The target is the flagellar protein FliT from Betaproteobacteria.

Target sequence: MLLMPSQIELYQEMSSLSDDMVSAARARDWDRLIALEQAVVALRDALMQDCGSDLSGPELEGKARLIQRILDNDAEVRRHTEPRLEQLRQFLGGRPVERVCGI

Starting nanobody, numbered sequentially along its chain: QVQLQESGGGLVQAGGSLRLSCAASGHTFSINAIGWFRQAPGKEREFVGAIELRDGSTSYADSVKDRFTISRDNAKNTVYLEMNNLKPEDTAVYYCAAQFNPDLSEEELRSYAYWGQGTQVTVSS

Computed backbone of the complex, before any changes:
């Protein structure tokens, strides 16, 4: 859709989803965590289609902070999964690679 | 954060009509569909119908087809469930839910990341 939200707005939405993933993981609400992961997949696909957008200096700094928050949340979610299962997942299929356009 | 809030539930006699509302707030741009589900006492939550927000396409469970209609008001960021010719078996808590990934089934509970708290609909004989 040509009237998509800006790249920054997509990262803001993804950051919000990742905050909710932390809450779900802490509550051991695994079904909700799975549903949130599927929502992140949809946003990641949208971001890949918007690759190459030019951002100002302040926009790049905002983007970097959002990405760091998303990465920190991912680490927190993983602390609530079994390390053995996480190691097997990484070995068998690899972790989805987060893509940061222009960085 | 996406937040969903249902309203419009209540007590109605069989054959009557009721309109439920689902107000969405927060980061709602990426929502693919709003689904309606219901759960009667002692039963599993079941699909009622859904509306795709991009083009307004609707789908319904066979049990409610021709009696229920889903619509939306983009200006109010609200989806409605109009229920006509209500029957006692329609008695349930009704939930709205938000789905982001268009590749997943609209009927599958696990494809919905956010849920409202539910609103009670009671249809008396």
């Amino acid at each position: 859709m040509l009237l998509m939200p800006s790249q920054i707005e997509l990262y803001q939405e993804m950051s919000s989803l990742s905050d909710d993933m932390v809450s779900a993981a802490r509550a051991r609400d695994w079904d909700r965590l799975i549903a949130l992961e599927q929502a992140v997949v949809a946003l990641r696909d949208a971001l890949m289609q918007d690759c190459g957008s030019d951002l100002s200096g302040p926009e790049l700094e905002g983007k970097a902070r959002l990405i760091q928050r998303i990465l920190d949340n991912d680490a927190e979610v993983r602390r609530h999964t079994e390390p053995r299962l996480e190691q097997l997942r990484q070995f068998l299929g690899g972790r989805p690679v987060e893509r940061v356009c222009g960085i | 954060q996406v937040q969903l809030q249902e309203s419009g539930g209540g007590l109605v006699q069989a054959g009557g009509s009721l309109r439920l509302s689902c107000a969405a707030s927060g980061h709602t741009f990426s929502i693919n569909a709003i689904g309606w589900f219901r759960q009667a006492p002692g039963k599993e939550r079941e699909f009622v119908g859904a509306i795709e927000l991009r083009d307004g396409s609707t789908s319904y469970a066979d049990s409610v087809k021709d009696r229920f209609t889903i619509s939306r008001d983009n200006a109010k960021n609200t989806v409605y469930l109009e229920m006509n010719n209500l029957k006692p078996e329609d008695t349930a808590v009704y939930y709205c839910a938000a789905q982001f990934n268009p590749d997943l089934s609209e009927e599958e509970l696990r494809s919905y990341a956010y849920w409202g708290q539910g609103t009670q609909v009671t249809v008396s004989s």

Every structure and binding effect described here is predicted by computation rather than measured.

In round 1, the binder mutations S30Q+A113G are predicted to bind far worse. In the starting design, which serves as the template, S30 in CDR1 hydrogen-bonds to target E13 and touches L43. A113 in CDR3 rests against target A35 and L36, with a backbone hydrogen bond to R32. The variant cannot be placed reliably on FliT, so its contacts are unknown.

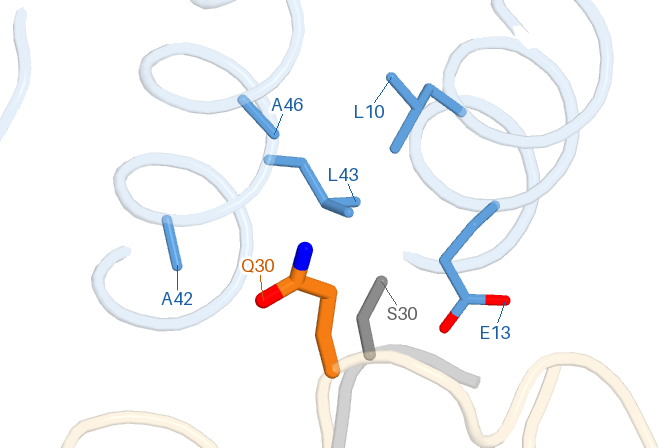
S30Q near target L10, E13 and L43, with the old side chain gray, the new one orange and target residues blue. Here and below, any dashes link polar atoms that lie close in one sampled model; some don't hold up in repeat predictions, and the text doesn't count them.

Round 2 brings F29P+S30N, and predicted binding is reduced. F29 in CDR1 lies against target P5. Proline removes its aromatic ring and restricts the backbone, just as the neighboring hydrogen-bonding serine is replaced. Either could disturb the loop, but no dependable arrangement emerges to show how.

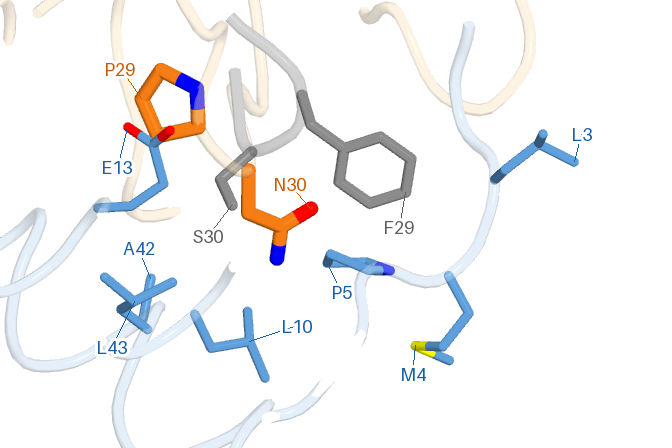
F29P+S30N with target P5, E13 and L43.

S30G+N101D ranks far worse in round 3. Glycine removes the serine hydroxyl near target E13, while aspartate puts a charge where N101 in CDR3 hydrogen-bonds to target Q38. Lost polar contacts are a possible cause, though the variant's position on the target is uncertain.

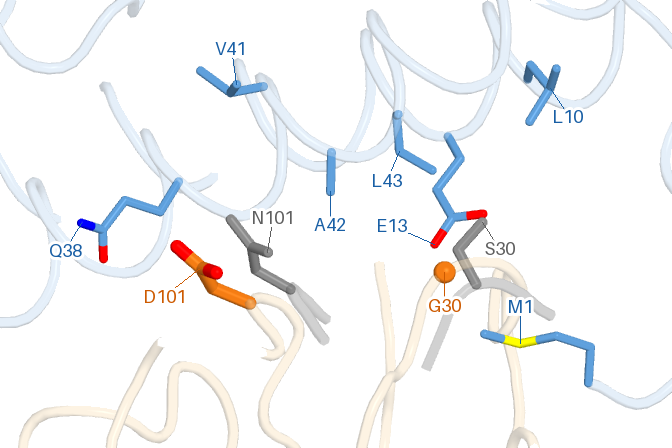
S30G+N101D with target E13, Q38 and L43.

With F29L+A113K in round 4, the modelled interaction gets much weaker. The side chain facing target P5 shrinks, and a long, charged one replaces the methyl group beside target A35 and L36. Lysine may suit that nonpolar spot poorly, but the complex is too ill-defined to confirm it.

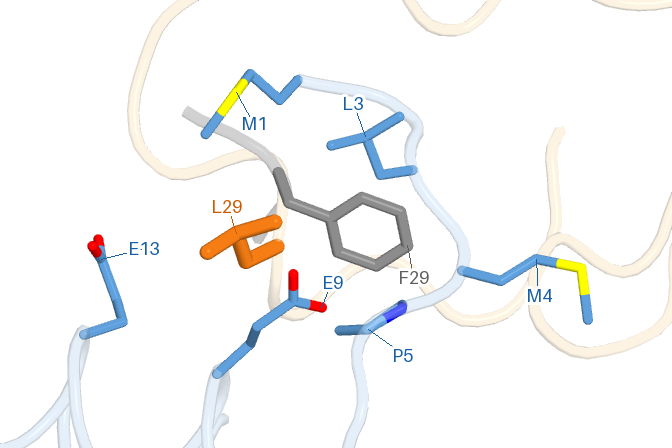
F29L beside target L3, M4 and P5.

Round 5 tests H27N+S30H, which is computed to be strongly unfavorable. The CDR1 loop loses the H27 ring that leans on target Q12 and E13, and gains a ring where the small S30 bonds to E13. The variant has no well-defined binding mode from which to separate these effects.

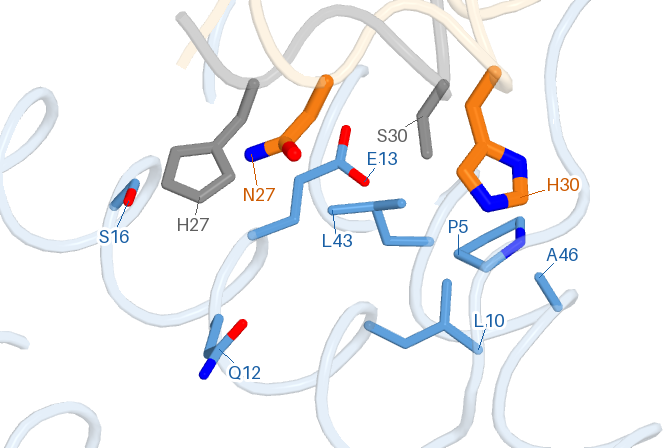
H27N+S30H with target Q12, E13 and L43.

F29P+N101R, in round 6, is predicted to bind worse, so the starting design remains the template. The pair removes the ring on target P5 and exchanges the amide bonded to target Q38 for a much longer cation. Once again, no trustworthy new contacts can be read.

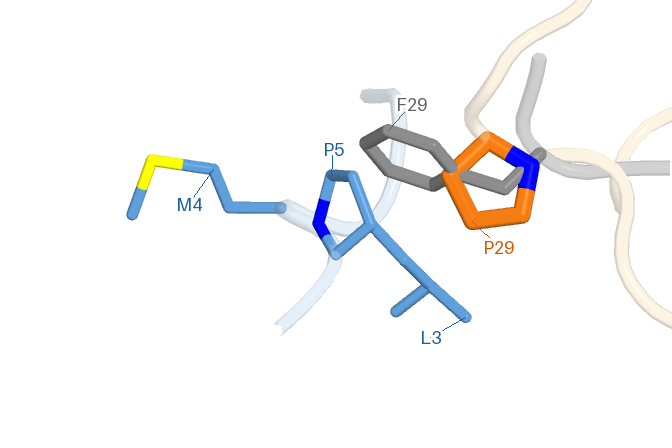
F29P next to target L3, M4 and P5.

Round 7 introduces F100Y+Y114R in CDR3, and predicted binding is improved. F100 lies against target A39 and L43, whereas Y100 touches A39, L17 and E13 and hydrogen-bonds to E13. Y114 contacts target L17, D20 and L36, with a hydrogen bond to D20. R114 keeps the L17 contact, forms salt bridges with target E13 and D20, and hydrogen-bonds to S16.

These acidic residues lie along one face of a helix, which a positive charge and an added hydroxyl plausibly complement. The gain comes even though binder S30 loses its bonds to E13 and its packing against L43. Both mutations enter the template, with their separate contributions unknown.

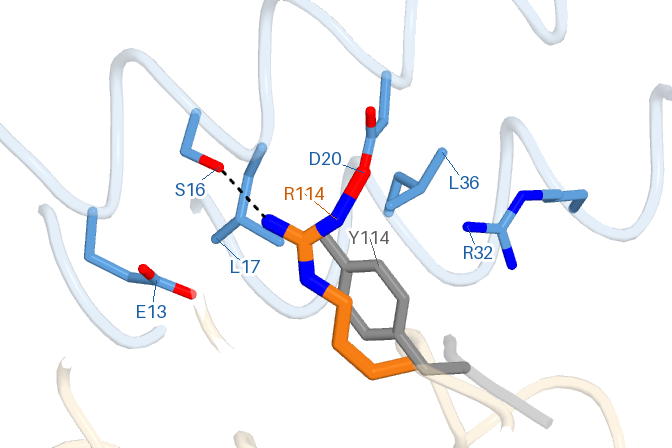
Y114R among target E13, S16, L17 and D20.

In round 8, F29I+L104E ranks worse than this new template. Isoleucine keeps the contact with target P5 but trades E9 for L3. In CDR3, glutamate lies against target Q38 as L104 does. Elsewhere, binder N101 loses its hydrogen bond to Q38 and binder R114 leaves target L17, so the cost may be partly indirect.

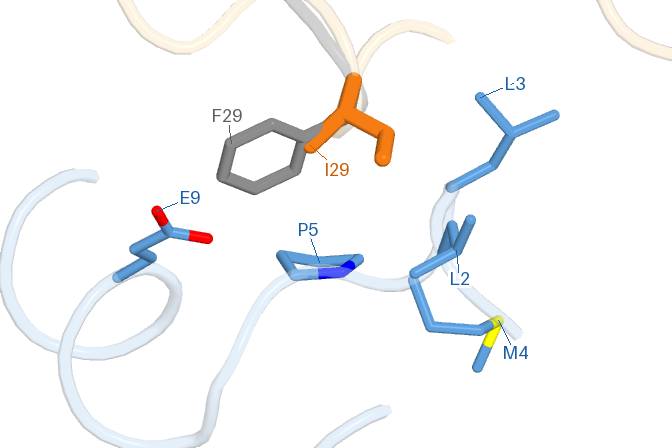
F29I with target L3, P5 and E9.

The modelled interaction gets stronger with H27L+F29A in round 9. Where H27 touches target Q12 and E13, L27 spreads across P5, E9, L10 and E13. Leucine probably suits this patch of nonpolar side chains and glutamate methylene groups. A29 gives up target E9 but still meets P5, suggesting that a ring is dispensable here alongside L27. Both mutations are carried forward.

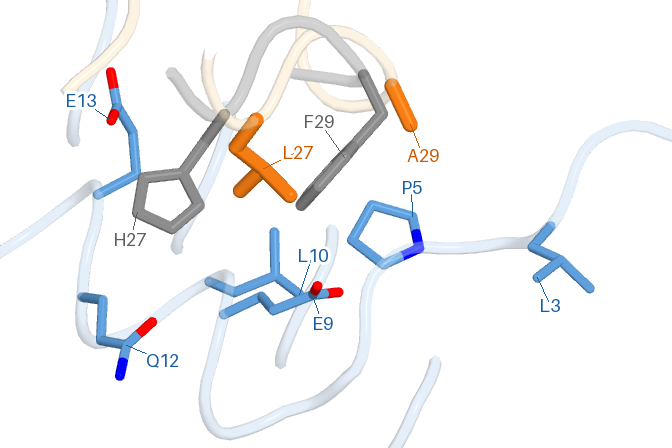
H27L+F29A with target P5, E9, L10 and E13.

Round 10, S30T+L104S, leaves predicted binding essentially unchanged. S30 now only grazes the target, while T30 settles against target P5 and L43. S104 replaces packing against target Q38 with a hydrogen bond. Binder Q1, T28 and A29 gain contacts, but binder L27 loses target E9 and E13, and binder V2 loses its backbone hydrogen bond to E13. Gains and losses seem to cancel, and the template is kept.

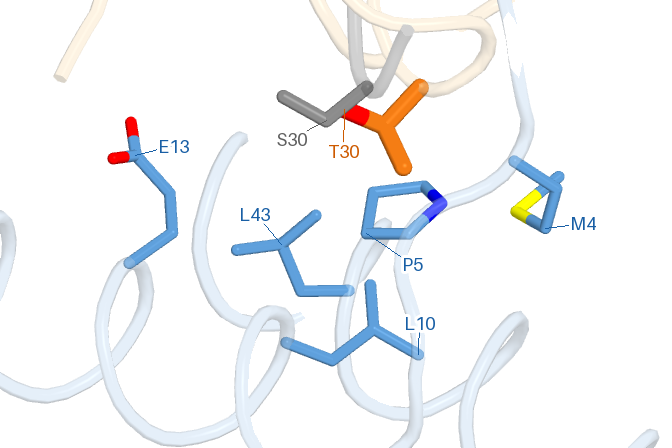
S30T near target P5, E13 and L43.

L104Q+R110N ranks about level with the template in round 11 and is not adopted. Q104 still touches target Q38, and N110 in CDR3 touches target D31 as the arginine does. The preserved contacts suggest that neither leucine at 104 nor a positive charge at 110 is essential.

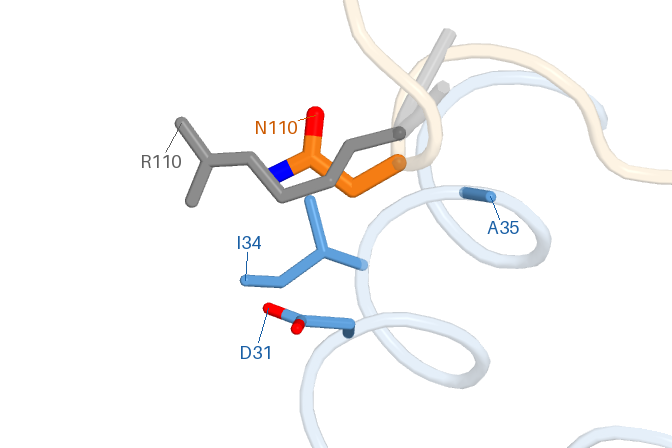
R110N beside target D31, I34 and A35.

For L27F+Y112S in round 12, predicted binding is sharply reduced. A rigid ring replaces the leucine fitted against target P5, E9, L10 and E13. Y112 in CDR3 only brushes target A35, though it might support the binder's own loop. Without a reliable model of the complex, neither poor fit nor lost support can be established.

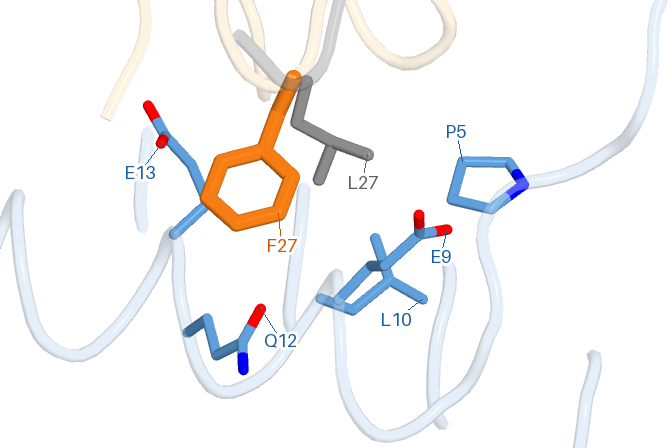
L27F, laid onto the template's pose, with target P5, E9, L10 and E13.

Round 13 pairs N101L+Y112L, and the variant ranks far worse. N101, which touches target A42 in this template, loses its polar amide, and position 112 again loses its ring. The variant's placement is unresolved, and the modest original contacts do not explain so large a drop.

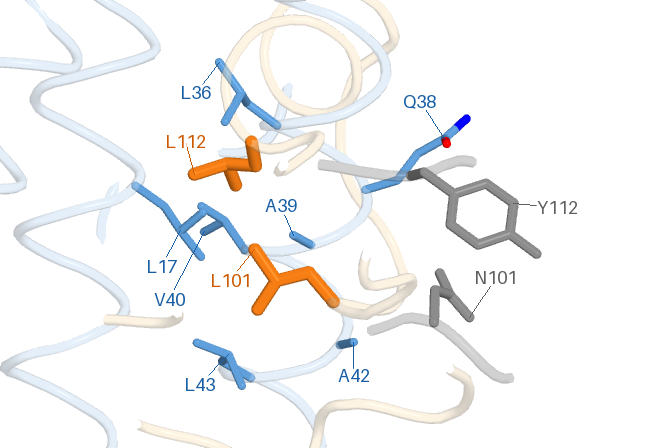
N101L+Y112L, superimposed on the template's pose, with target L36, Q38, A39 and A42.

R110I+A113W is computed to be highly unfavorable in round 14. Isoleucine puts a nonpolar group at the position facing acidic target D31, and tryptophan adds great bulk where alanine meets target L36. No convincing pose is found. Glycine, lysine and tryptophan at 113 have each accompanied large losses, hinting at a preference for alanine, although each came with another mutation.

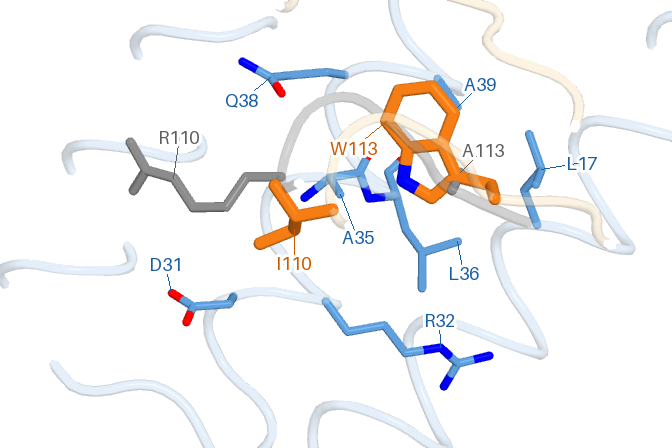
R110I+A113W with target D31, A35 and L36.

In round 15, Y100Q+R110E is predicted to bind much worse. Glutamine lacks the broad ring with which Y100 covers target E13, L17, A39 and L43, and glutamate could repel target D31. Both explanations are chemically reasonable, but the variant's geometry is too uncertain to choose between them.

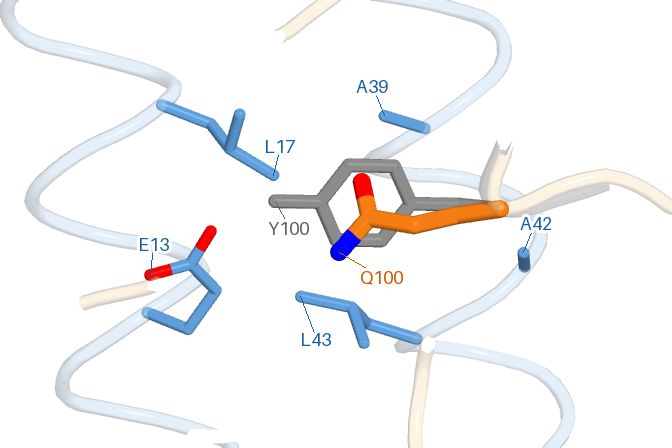
Y100Q among target E13, L17, A39 and L43.

Round 16 makes L27Y+L104Y, and the modelled interaction gets far weaker. Y27 keeps target E9 and L10 and reaches L43, but leaves P5 and E13. Y104 adds a hydrogen bond to target Q38. The binder shifts, and despite some new contacts, its Y100 no longer packs against target E13, L17 or L43. Accommodating the larger rings may pull this central residue off its seat.

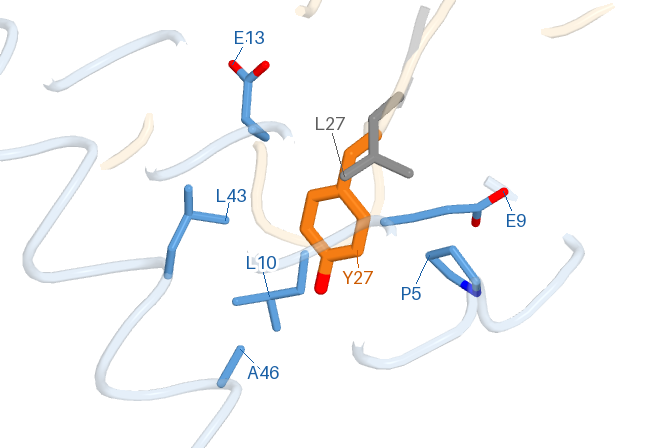
L27Y with target P5, E9, L10 and L43.

S30I+R110A ranks worse in round 17. I30 makes fuller contact with target P5, E13 and L43, while A110 loses target D31 and merely skims the nearby helix. Binder V2 and L27 lose their hold on E13, binder Y100 leaves target L17, and binder R114 comes close to the like-charged target R32. These disturbances appear to outweigh the added contacts.

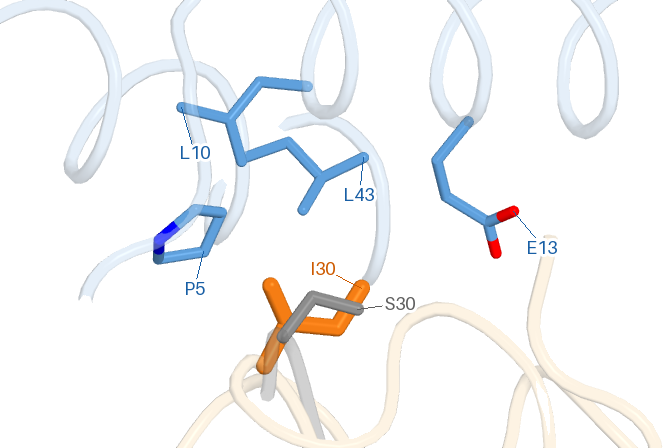
S30I beside target P5, E13 and L43.

Predicted binding is reduced by L27V+N101D in round 18. The shorter valine retains target E9 and E13 but misses the nonpolar P5 and L10. D101 hardly reaches target Q38 or A42, whereas N101 rests against A42. Looser contact at either site could account for the result.

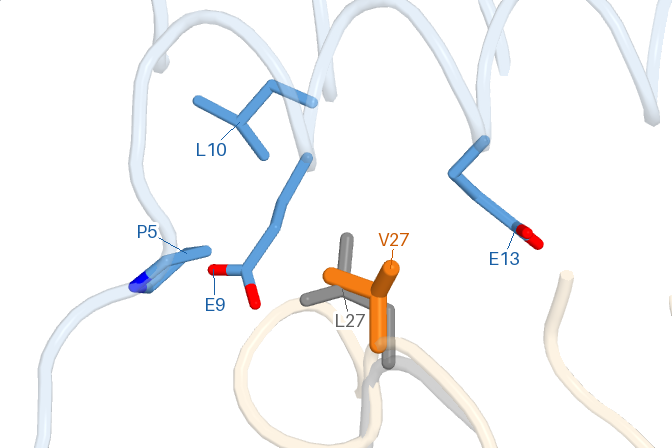
L27V with target P5, E9, L10 and E13.

Round 19 applies T28Y+E106P, which is predicted to bind better. T28 in CDR1 has no lasting contact with FliT, but Y28 reaches target L2 in the N-terminal loop. Binder R54 in CDR2 also gains contact with L2, while binder L27 loses target E13. Position 106 in CDR3 has no steady target contact before or after. The benefit may come from covering L2, from proline stiffening CDR3, or from both, and both mutations are kept.

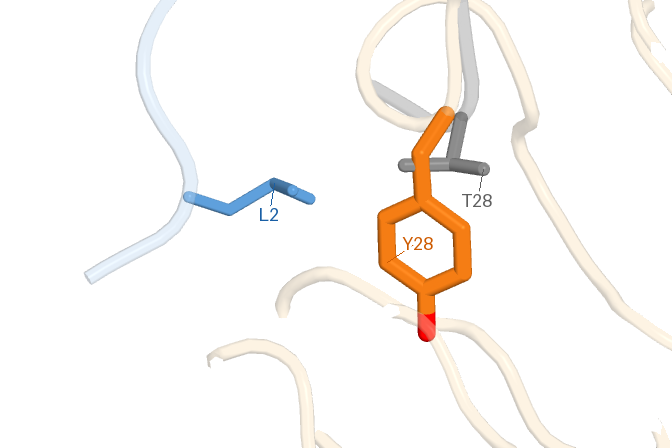
T28Y beside target L2.

The best design carries H27L+T28Y+F29A+Y114R together with F100Y+E106P. It ranks far better than the start, and its interface is predicted with moderate confidence.

Final sequence: QVQLQESGGGLVQAGGSLRLSCAASGLYASINAIGWFRQAPGKEREFVGAIELRDGSTSYADSVKDRFTISRDNAKNTVYLEMNNLKPEDTAVYYCAAQYNPDLSPEELRSYARWGQGTQVTVSS

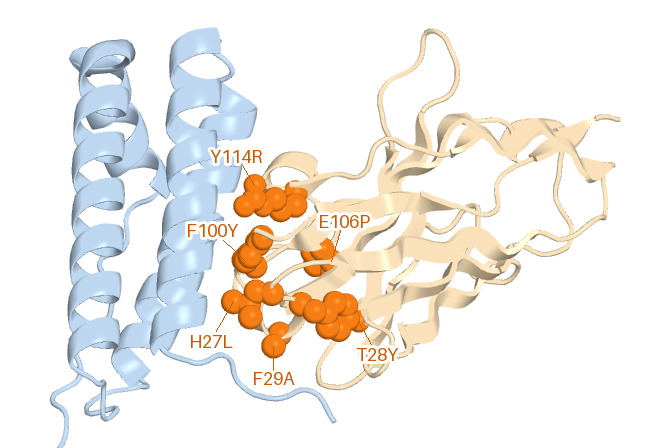
The final complex, with the target pale blue, the binder pale orange and side chains that differ from the start as orange spheres.

The predictions favor a binder that meets the helical face bearing target E13, S16, L17 and D20 with both polar and nonpolar groups. Binder position 114 is best served by arginine, spanning the acidic residues, and position 100 by tyrosine, bonding to E13 while covering target L17, A39 and L43. In CDR1, they favor leucine at 27 against target P5 and E9, with a small residue at 29 and tyrosine at 28 near target L2. Alanine at binder 113, asparagine at 101 and tyrosine at 112 are worth retaining, as is proline at 106. Positions 104 and 110 tolerate some neutral polar replacements.

The predictions argue against an aromatic ring or the shorter valine at binder 27, glycine or bulk at 113, and loss of the ring at 100. Because the mutations came in pairs, these single-position preferences remain inferences. More broadly, the modelled interface gains little from a new peripheral contact if it unseats Y100 or R114.